The binder covers a largely nonpolar stretch of its target, a Gfo/Idh/MocA family oxidoreductase from Bacillota. An exposed strand runs through this surface, offering backbone hydrogen bonds, with aromatic and aliphatic side chains from nearby helices and loops gathered around it. The partner is a 66-residue minibinder.

Target sequence: MEVIIMNVGFIGAGKVGCSFGKYFQEHKIQVTGFYSKSEDSSLAASNFTSSKQYLNLRELVDENDTIFITTPDGQIQEVWQKIKNYQIKNKLICHCSGAISSDIFSNIQDYGAYGYSVHPMFSISDKYNSYKKLKKSFIT

Starting binder: QRPDSLIYFLDYRSSPEIYALAERLLKEKISPDMTYEEARRRLREVSAELKARGAKRVKFILTPAN

Every structure here is modeled, and every verdict on binding is computed from those models rather than measured.

At the start, the binder's first strand pairs with the target backbone between S117 and S125. Binder F9 sits among target F68, C94, Y116 and V118, while binder Y12, in the following loop, lies by target F105 and I108. A second strand and two helices add contacts around them. A script chooses the replacements, and each design is built on the best one so far, called the template.

## Design 1: S5V, F9Y, Y36L

The call on S5V, F9Y and Y36L is a predicted loss of affinity. In the template, binder S5 rests against target H27, F9 occupies its nonpolar pocket, and Y36, on the second helix, has no lasting contact with the target. The new design cannot be placed reliably, so there are no new contacts to compare. Burying a tyrosine hydroxyl at position 9 could be costly, but any of the three replacements may be responsible. The starting binder remains the template.

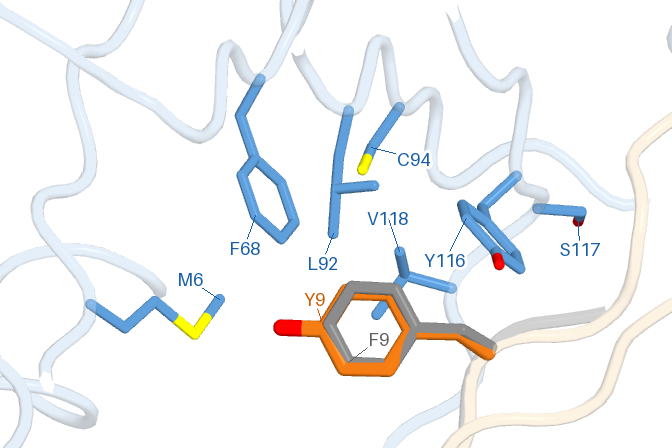
Binder F9Y near target F68, C94, Y116 and V118, with the old side chain in gray, the new one in orange and target residues in blue. Only one of the repeated predictions is pictured each time, with dashes for its possible hydrogen bonds; the description keeps to bonds found in a majority of the models.

## Design 2: L10M, Y12H

Think of L10M with Y12H as a predicted upgrade to binding. On the first strand, M10 keeps leucine's backbone pairing with target S117 and adds a hydrogen bond from its backbone to that serine. The smaller H12 gives up tyrosine's reach to target S102, D103, I104 and I108, but stays against F105 and Y116 and gains a hydrogen bond to the G115 backbone. Better bonding along the target strand may outweigh the lost packing, though neither replacement can be credited alone. Both enter the template.

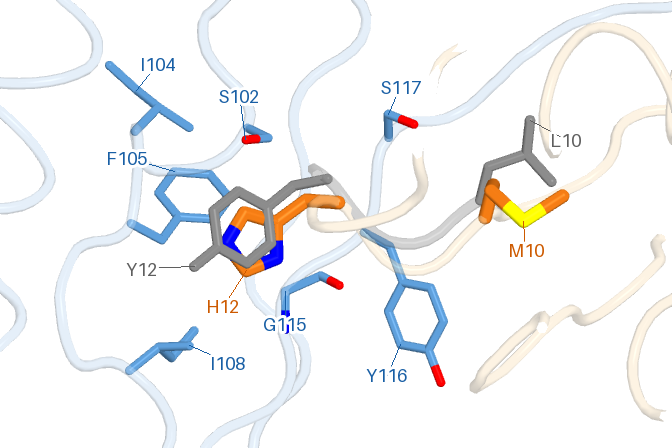
Binder Y12H and L10M beside target F105, I108, G115, Y116 and S117.

## Design 3: P3V, A20R, I61L

With P3V, A20R and I61L included, the binder is expected to outbind the template. Just ahead of the first strand, P3 only grazes target I124, whereas valine settles against target F122, a suitable partner for a small nonpolar side chain. Position 20, on the first helix, stays out of steady contact, and L61, on the second strand, meets target I29 as isoleucine does. The valine contact is a plausible but unproven source of the gain. All three carry forward.

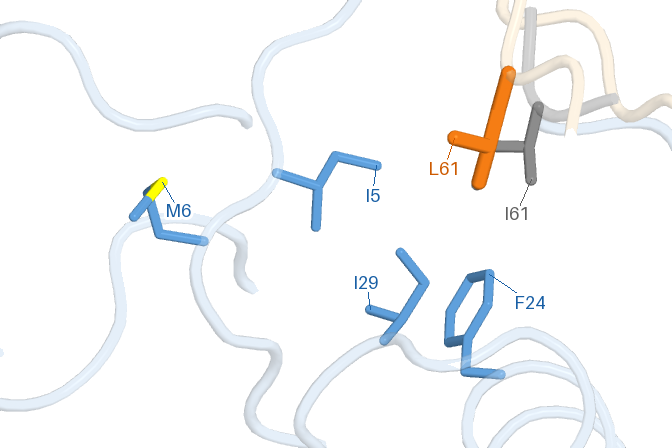
Binder I61L with target I5, M6, F24 and I29.

## Design 4: S5I

For S5I, the forecast is a large loss of affinity. Binder S5 hydrogen bonds to target H27 and nestles against S123. Isoleucine has no hydroxyl, and it leans on target Y23 instead. Farther away, binder M10 and Y19 lose hydrogen bonds to target S117. This suggests that a bulkier, nonpolar side chain here disturbs the seating of the first strand. The template keeps serine.

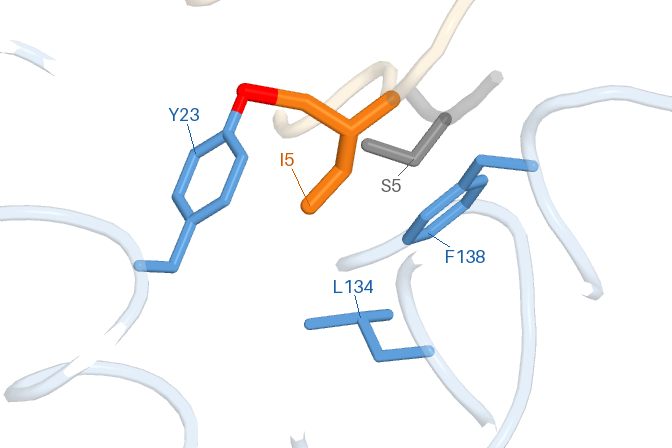
Binder S5I near target Y23, L134 and F138, with the old binder laid onto the new pose.

## Design 5: F9L, R57K

F9L with R57K amounts to a major downgrade in modeled binding. Binder F9 reaches target I5, C94, Y116 and V118, of which leucine retains only Y116. On the second strand, R57 lies across target Y114 and Y116 and hydrogen bonds to the latter, while lysine, lacking the flat guanidinium group, hardly reaches Y116. Both replacements loosen the hold on the same region, and a new salt bridge from binder D4 to target K127 evidently cannot compensate. Neither is kept.

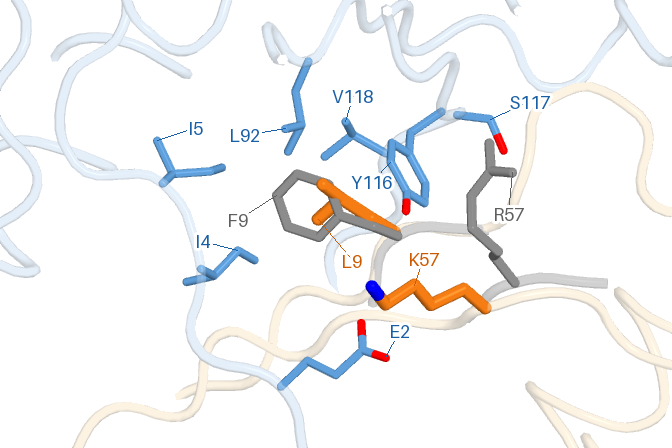
Binder F9L and R57K around target I5, L92, Y116 and V118.

## Design 6: K27L, F60Y

Carrying K27L and F60Y, the binder is predicted to underperform the template. Locally, both look helpful. L27, on the first helix, turns lysine's faint contact with target M121 into firmer packing. Y60, on the second strand, pairs its backbone with target M1 and V3, which phenylalanine only skims. However, binder D4 loses a hydrogen bond to target S125, and M10 and Y19 lose bonds to target S117. The gains may come at the expense of the central strand, and the template stands.

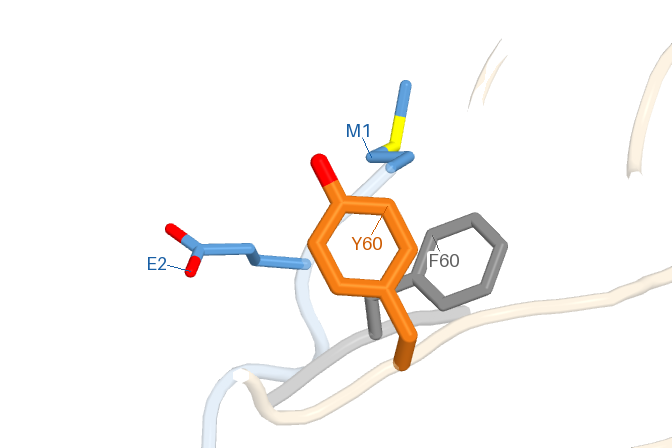
Binder F60Y next to target M1 and E2.

## Design 7: R2K, Y19H

The call on R2K and Y19H is a predicted gain in affinity. Neither arginine nor lysine at position 2 engages the target consistently. On the first helix, H19 stays against target H119 but trades tyrosine's hydrogen bond to S117 for contact with I100. Binder H12 and R13 also pick up target D103, and binder P16 meets target S101. The shorter ring may let this region settle closer, although its effect is not separated from that of R2K. Both join the template.

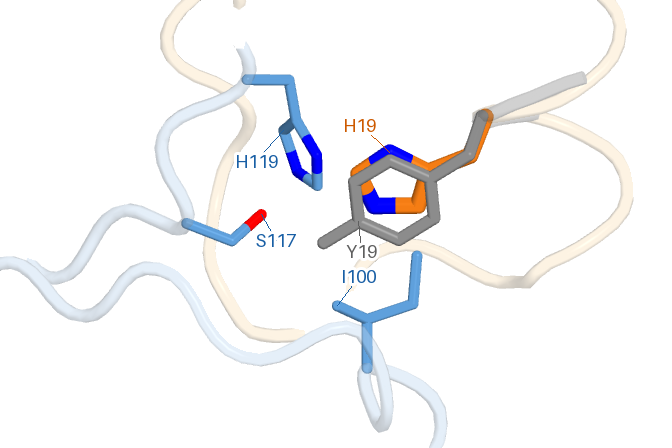
Binder Y19H among target I100, S117 and H119.

## Design 8: H12F

Think of H12F as an upgrade to computed binding. Histidine's side-chain hydrogen bonds to target D103 and G115 disappear, but the backbone pairing with G115 survives. Phenylalanine keeps contact with target F105 and Y116 and extends to S102 and I108. Since this replacement comes alone, the gain belongs to it. The likely reason is that a nonpolar ring suits this hydrophobic recess well enough to repay the lost bonds. F12 carries forward.

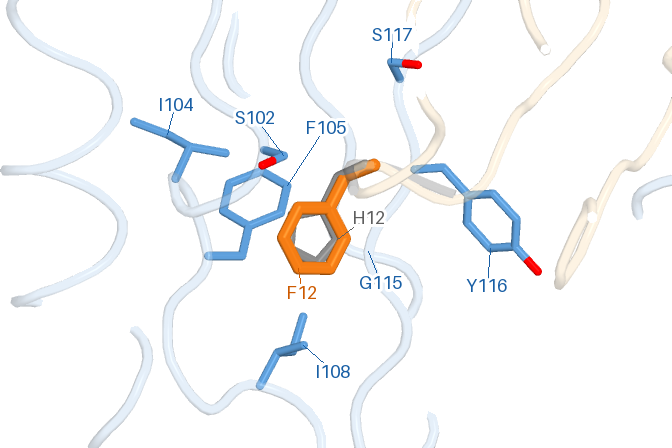
Binder H12F with target S102, F105, I108, G115 and Y116.

## Design 9: F12L, R57E

With F12L and R57E in place, the binder is expected to fall far behind the template. Leucine keeps the backbone bond to target G115 and touches S117, but no longer reaches S102 or I108. Glutamate reverses the charge at position 57, losing arginine's contact with target Y114 and its hydrogen bond to Y116. Thinner packing at both positions probably contributes, and both replacements are dropped.

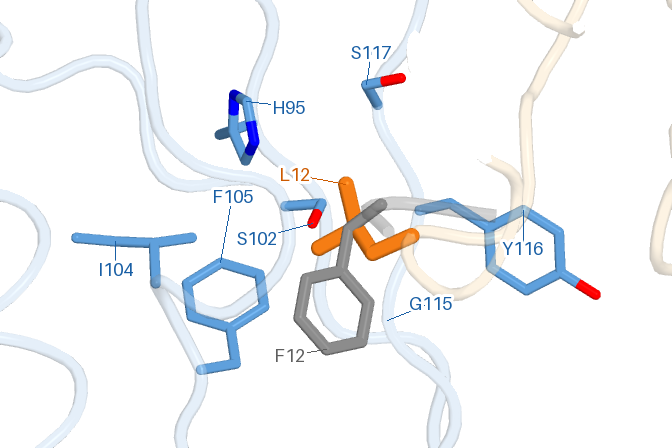
Binder F12L beside target S102, F105, G115, Y116 and S117.

## Design 10: D4L, S5Y, R57K

For D4L, S5Y and R57K, the prediction is a steep drop in affinity. Leucine preserves D4's backbone pairing with target I124 but cannot reproduce its side-chain hydrogen bonds to H27 and S125. Y5 lies against target H27 and gives up serine's bond to Y23, while K57 touches target Y116 without arginine's hydrogen bond. The whole binder shifts, perhaps because polar anchors go at both ends of the interface. The template is unchanged.

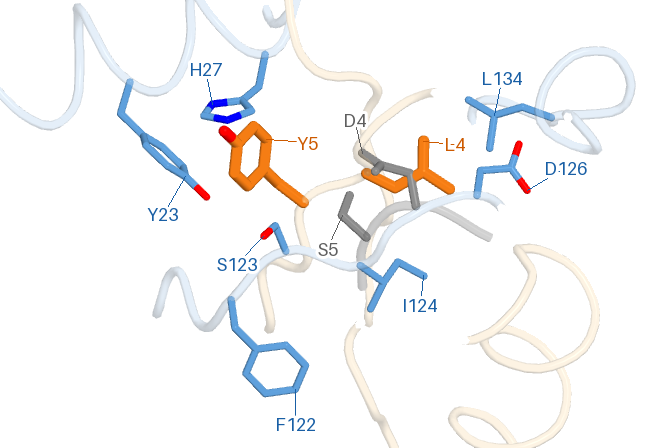
Binder S5Y and D4L near target Y23, H27, S123, I124 and D126.

## Design 11: F9Y, K59L

Read F9Y with K59L as a severe downgrade to predicted binding. Tyrosine stays in the F9 pocket but loses target V3 and F68, possibly because its hydroxyl is hard to accommodate there. On the second strand, K59 stretches along target M1, E2, V3 and Y116. The shorter leucine keeps only V3 and Y116 and removes a positive charge near the acidic E2. Either could do the damage, and neither is retained.

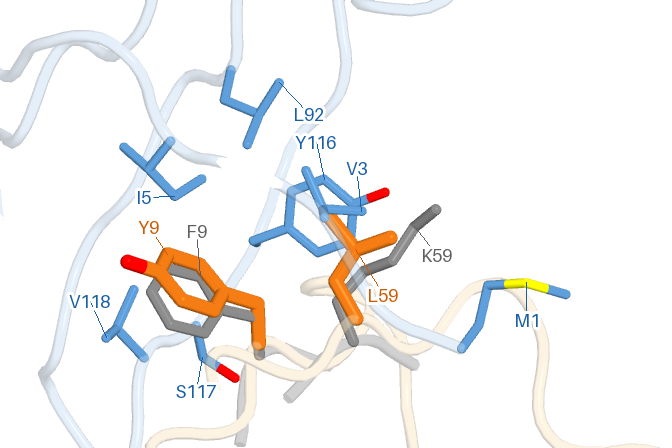
Binder F9Y and K59L with target M1, V3, I5, Y116 and V118.

## Design 12: F9A

As long as F9A is included, the binder is predicted to trail the template by a wide margin. Phenylalanine bridges target V3, I5, F68, C94, Y116 and V118, whereas alanine's methyl group reaches only V118. The salt bridge from binder R40 to target E2 also goes. This lone replacement shows how much the modeled interface depends on the ring, whose removal probably leaves a hydrophobic cavity. F9 stays.

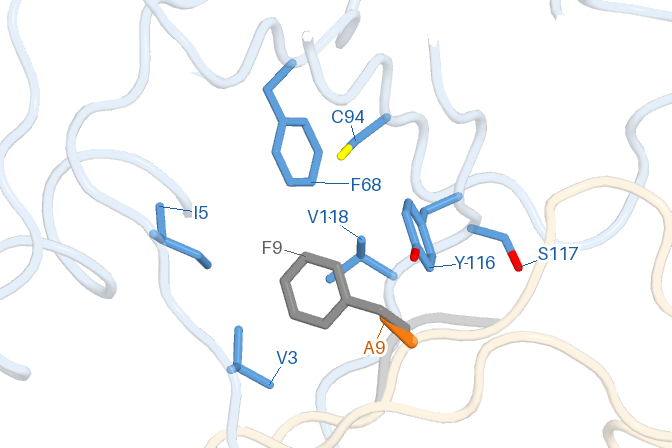
Binder F9A amid target V3, I5, F68, C94, Y116 and V118.

## Design 13: D4L, L43W, R57G

The call on D4L, L43W and R57G is a large predicted loss of affinity. In the template, D4 hydrogen bonds to target H27 and S125, R57 holds target Y114 and Y116, and L43, on the second helix, brushes target M1. No dependable arrangement emerges for the new complex. Removing the aspartate and arginine side chains is a plausible cause, but a poor fit for tryptophan cannot be excluded. None carries forward.

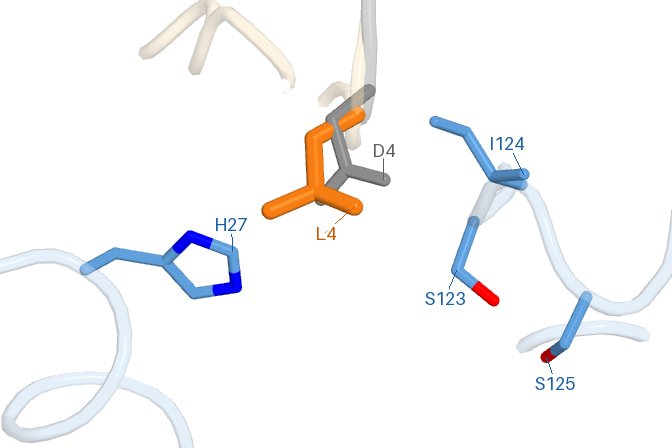
Binder D4L by target H27, S123, I124 and S125.

## Design 14: F9W, M10L

Think of F9W with M10L as a sharp downgrade in modeled binding. Tryptophan keeps target Y116 and V118 and finds M6, but loses phenylalanine's contacts with V3, I5, F68 and C94. Leucine at position 10 makes the same backbone bonds to target S117 as methionine. The contacts therefore point toward an indole too large for the pocket, though the pair does not prove it. The template holds.

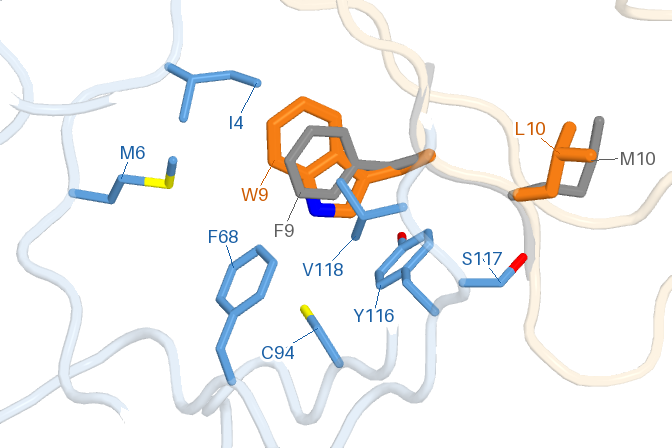
Binder F9W and M10L near target M6, F68, C94, Y116, S117 and V118.

## Design 15: F12W, R13F

Given F12W and R13F, the binder is expected to bind much more weakly than the template. Tryptophan retains most of F12's partners and adds target I93 and H95. Next door, F13 rests on target S102 and I108, where arginine only skirts S102 and Q109. Binder L61 does lose target I29, but the loop looks better connected than before, so the contacts do not explain a drop this large. Both replacements are discarded.

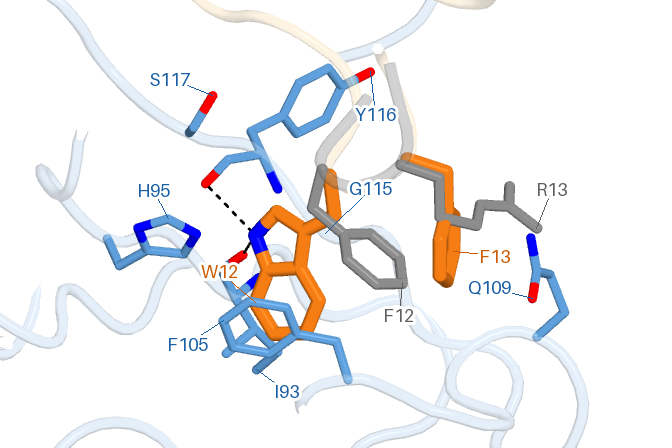
Binder F12W and R13F with target I93, H95, F105, Q109 and Y116.

## Design 16: F9Q, R40H

For F9Q and R40H, the forecast is a heavy loss of affinity. Glutamine brings a polar amide to the F9 pocket and holds only target Y116 and V118. On the second helix, histidine is shorter than R40 and mostly uncharged, and the salt bridge to target E2 vanishes. Lost hydrophobic burial and lost charge pairing may both matter. The template keeps F9 and R40.

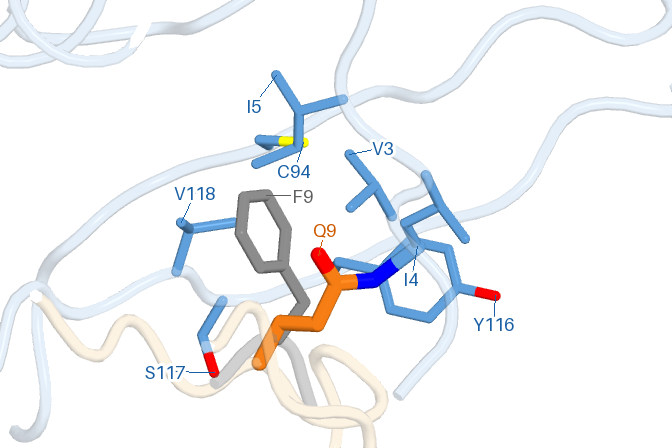
Binder F9Q among target V3, I5, C94, Y116 and V118.

## Design 17: E23S

E23S comes out as a downgrade to predicted binding. From the first helix, E23 lies against target M121, which serine can scarcely reach. No other contact changes appreciably. Although glutamate is charged at its tip, its methylene groups can cover a nonpolar neighbor, and that reach is probably what serine lacks. E23 remains.

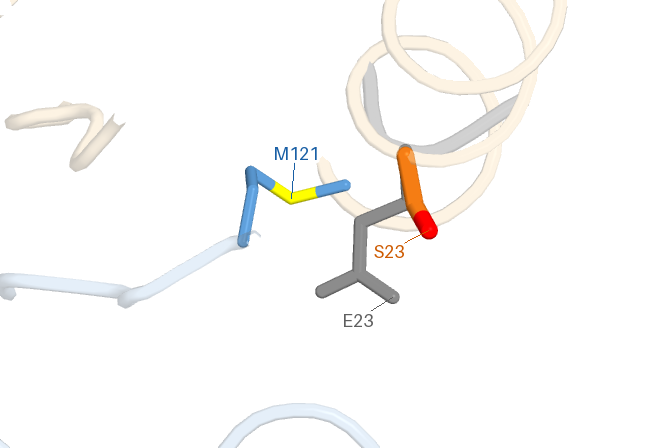
Binder E23S opposite target M121.

## Design 18: K59Y, L61Y

With K59Y and L61Y included, the binder is predicted to underperform the template badly. Y59 touches the same target residues as lysine but offers no positive charge beside E2. Y61 gains a hydrogen bond to the backbone of target H27 and keeps I29, while losing leucine's contacts with V3 and F24. Binder F9 also slips from target V3 and F68, suggesting that bulky rings on the second strand disturb the neighboring pocket. Neither is adopted.

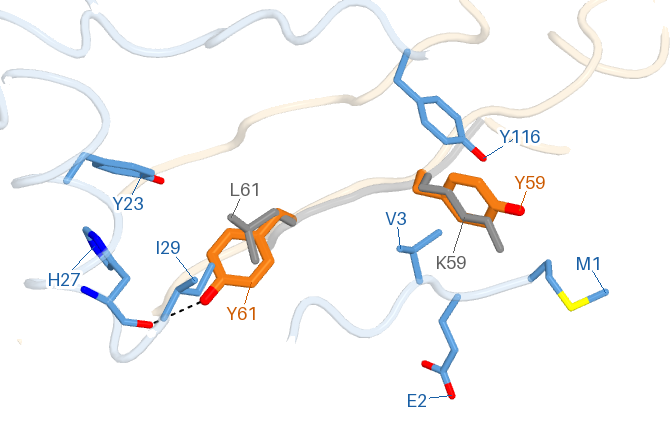
Binder K59Y and L61Y alongside target M1, E2, V3, H27, I29 and Y116.

## What this target wants

The best binder overall is design 8, which is predicted to bind far better than the start. It differs from the starting sequence by R2K, P3V, L10M, Y12F (by way of histidine), Y19H, A20R and I61L.

Final binder: QKVDSLIYFMDFRSSPEIHRLAERLLKEKISPDMTYEEARRRLREVSAELKARGAKRVKFLLTPAN

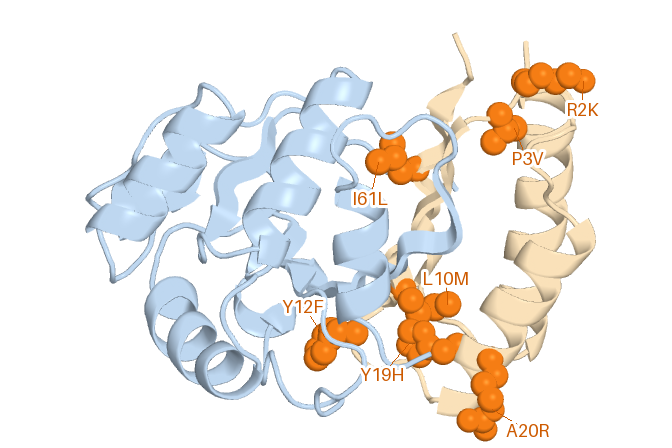
The whole final complex, with the target in pale blue, the binder in pale orange and side chains that differ from the start as orange spheres.

The predictions favor a binder strand paired along the target backbone from G115 to I124 and secured by phenylalanines at positions 9 and 12. Binder F9 fills the pocket around target F68, C94 and V118. Alanine there is very costly on its own, and every design with leucine, glutamine, tyrosine or tryptophan also loses, though each carries other replacements. Beside target F105 and I108, binder F12 beats histidine directly, while designs containing leucine or tryptophan there fare much worse.

Around that core, the models prefer compact polar side chains at binder positions 4 and 5, near target Y23, H27 and S125, and enough length at position 23 to cover target M121. Evidence from combined replacements also supports binder R57 against target Y114 and Y116, binder R40 and K59 near the acidic target E2, and an aliphatic residue at position 61 against target F24 and I29.

The changes to avoid, by these predictions, are resizing the ring at position 9 or making it polar, putting bulky hydrophobic residues at positions 4 and 5, giving up arginine at 57, and crowding the second strand with tyrosines. Extra local contacts are no guarantee of a gain, especially when they come at the cost of the central strand's hydrogen bonds or the packing around binder F9.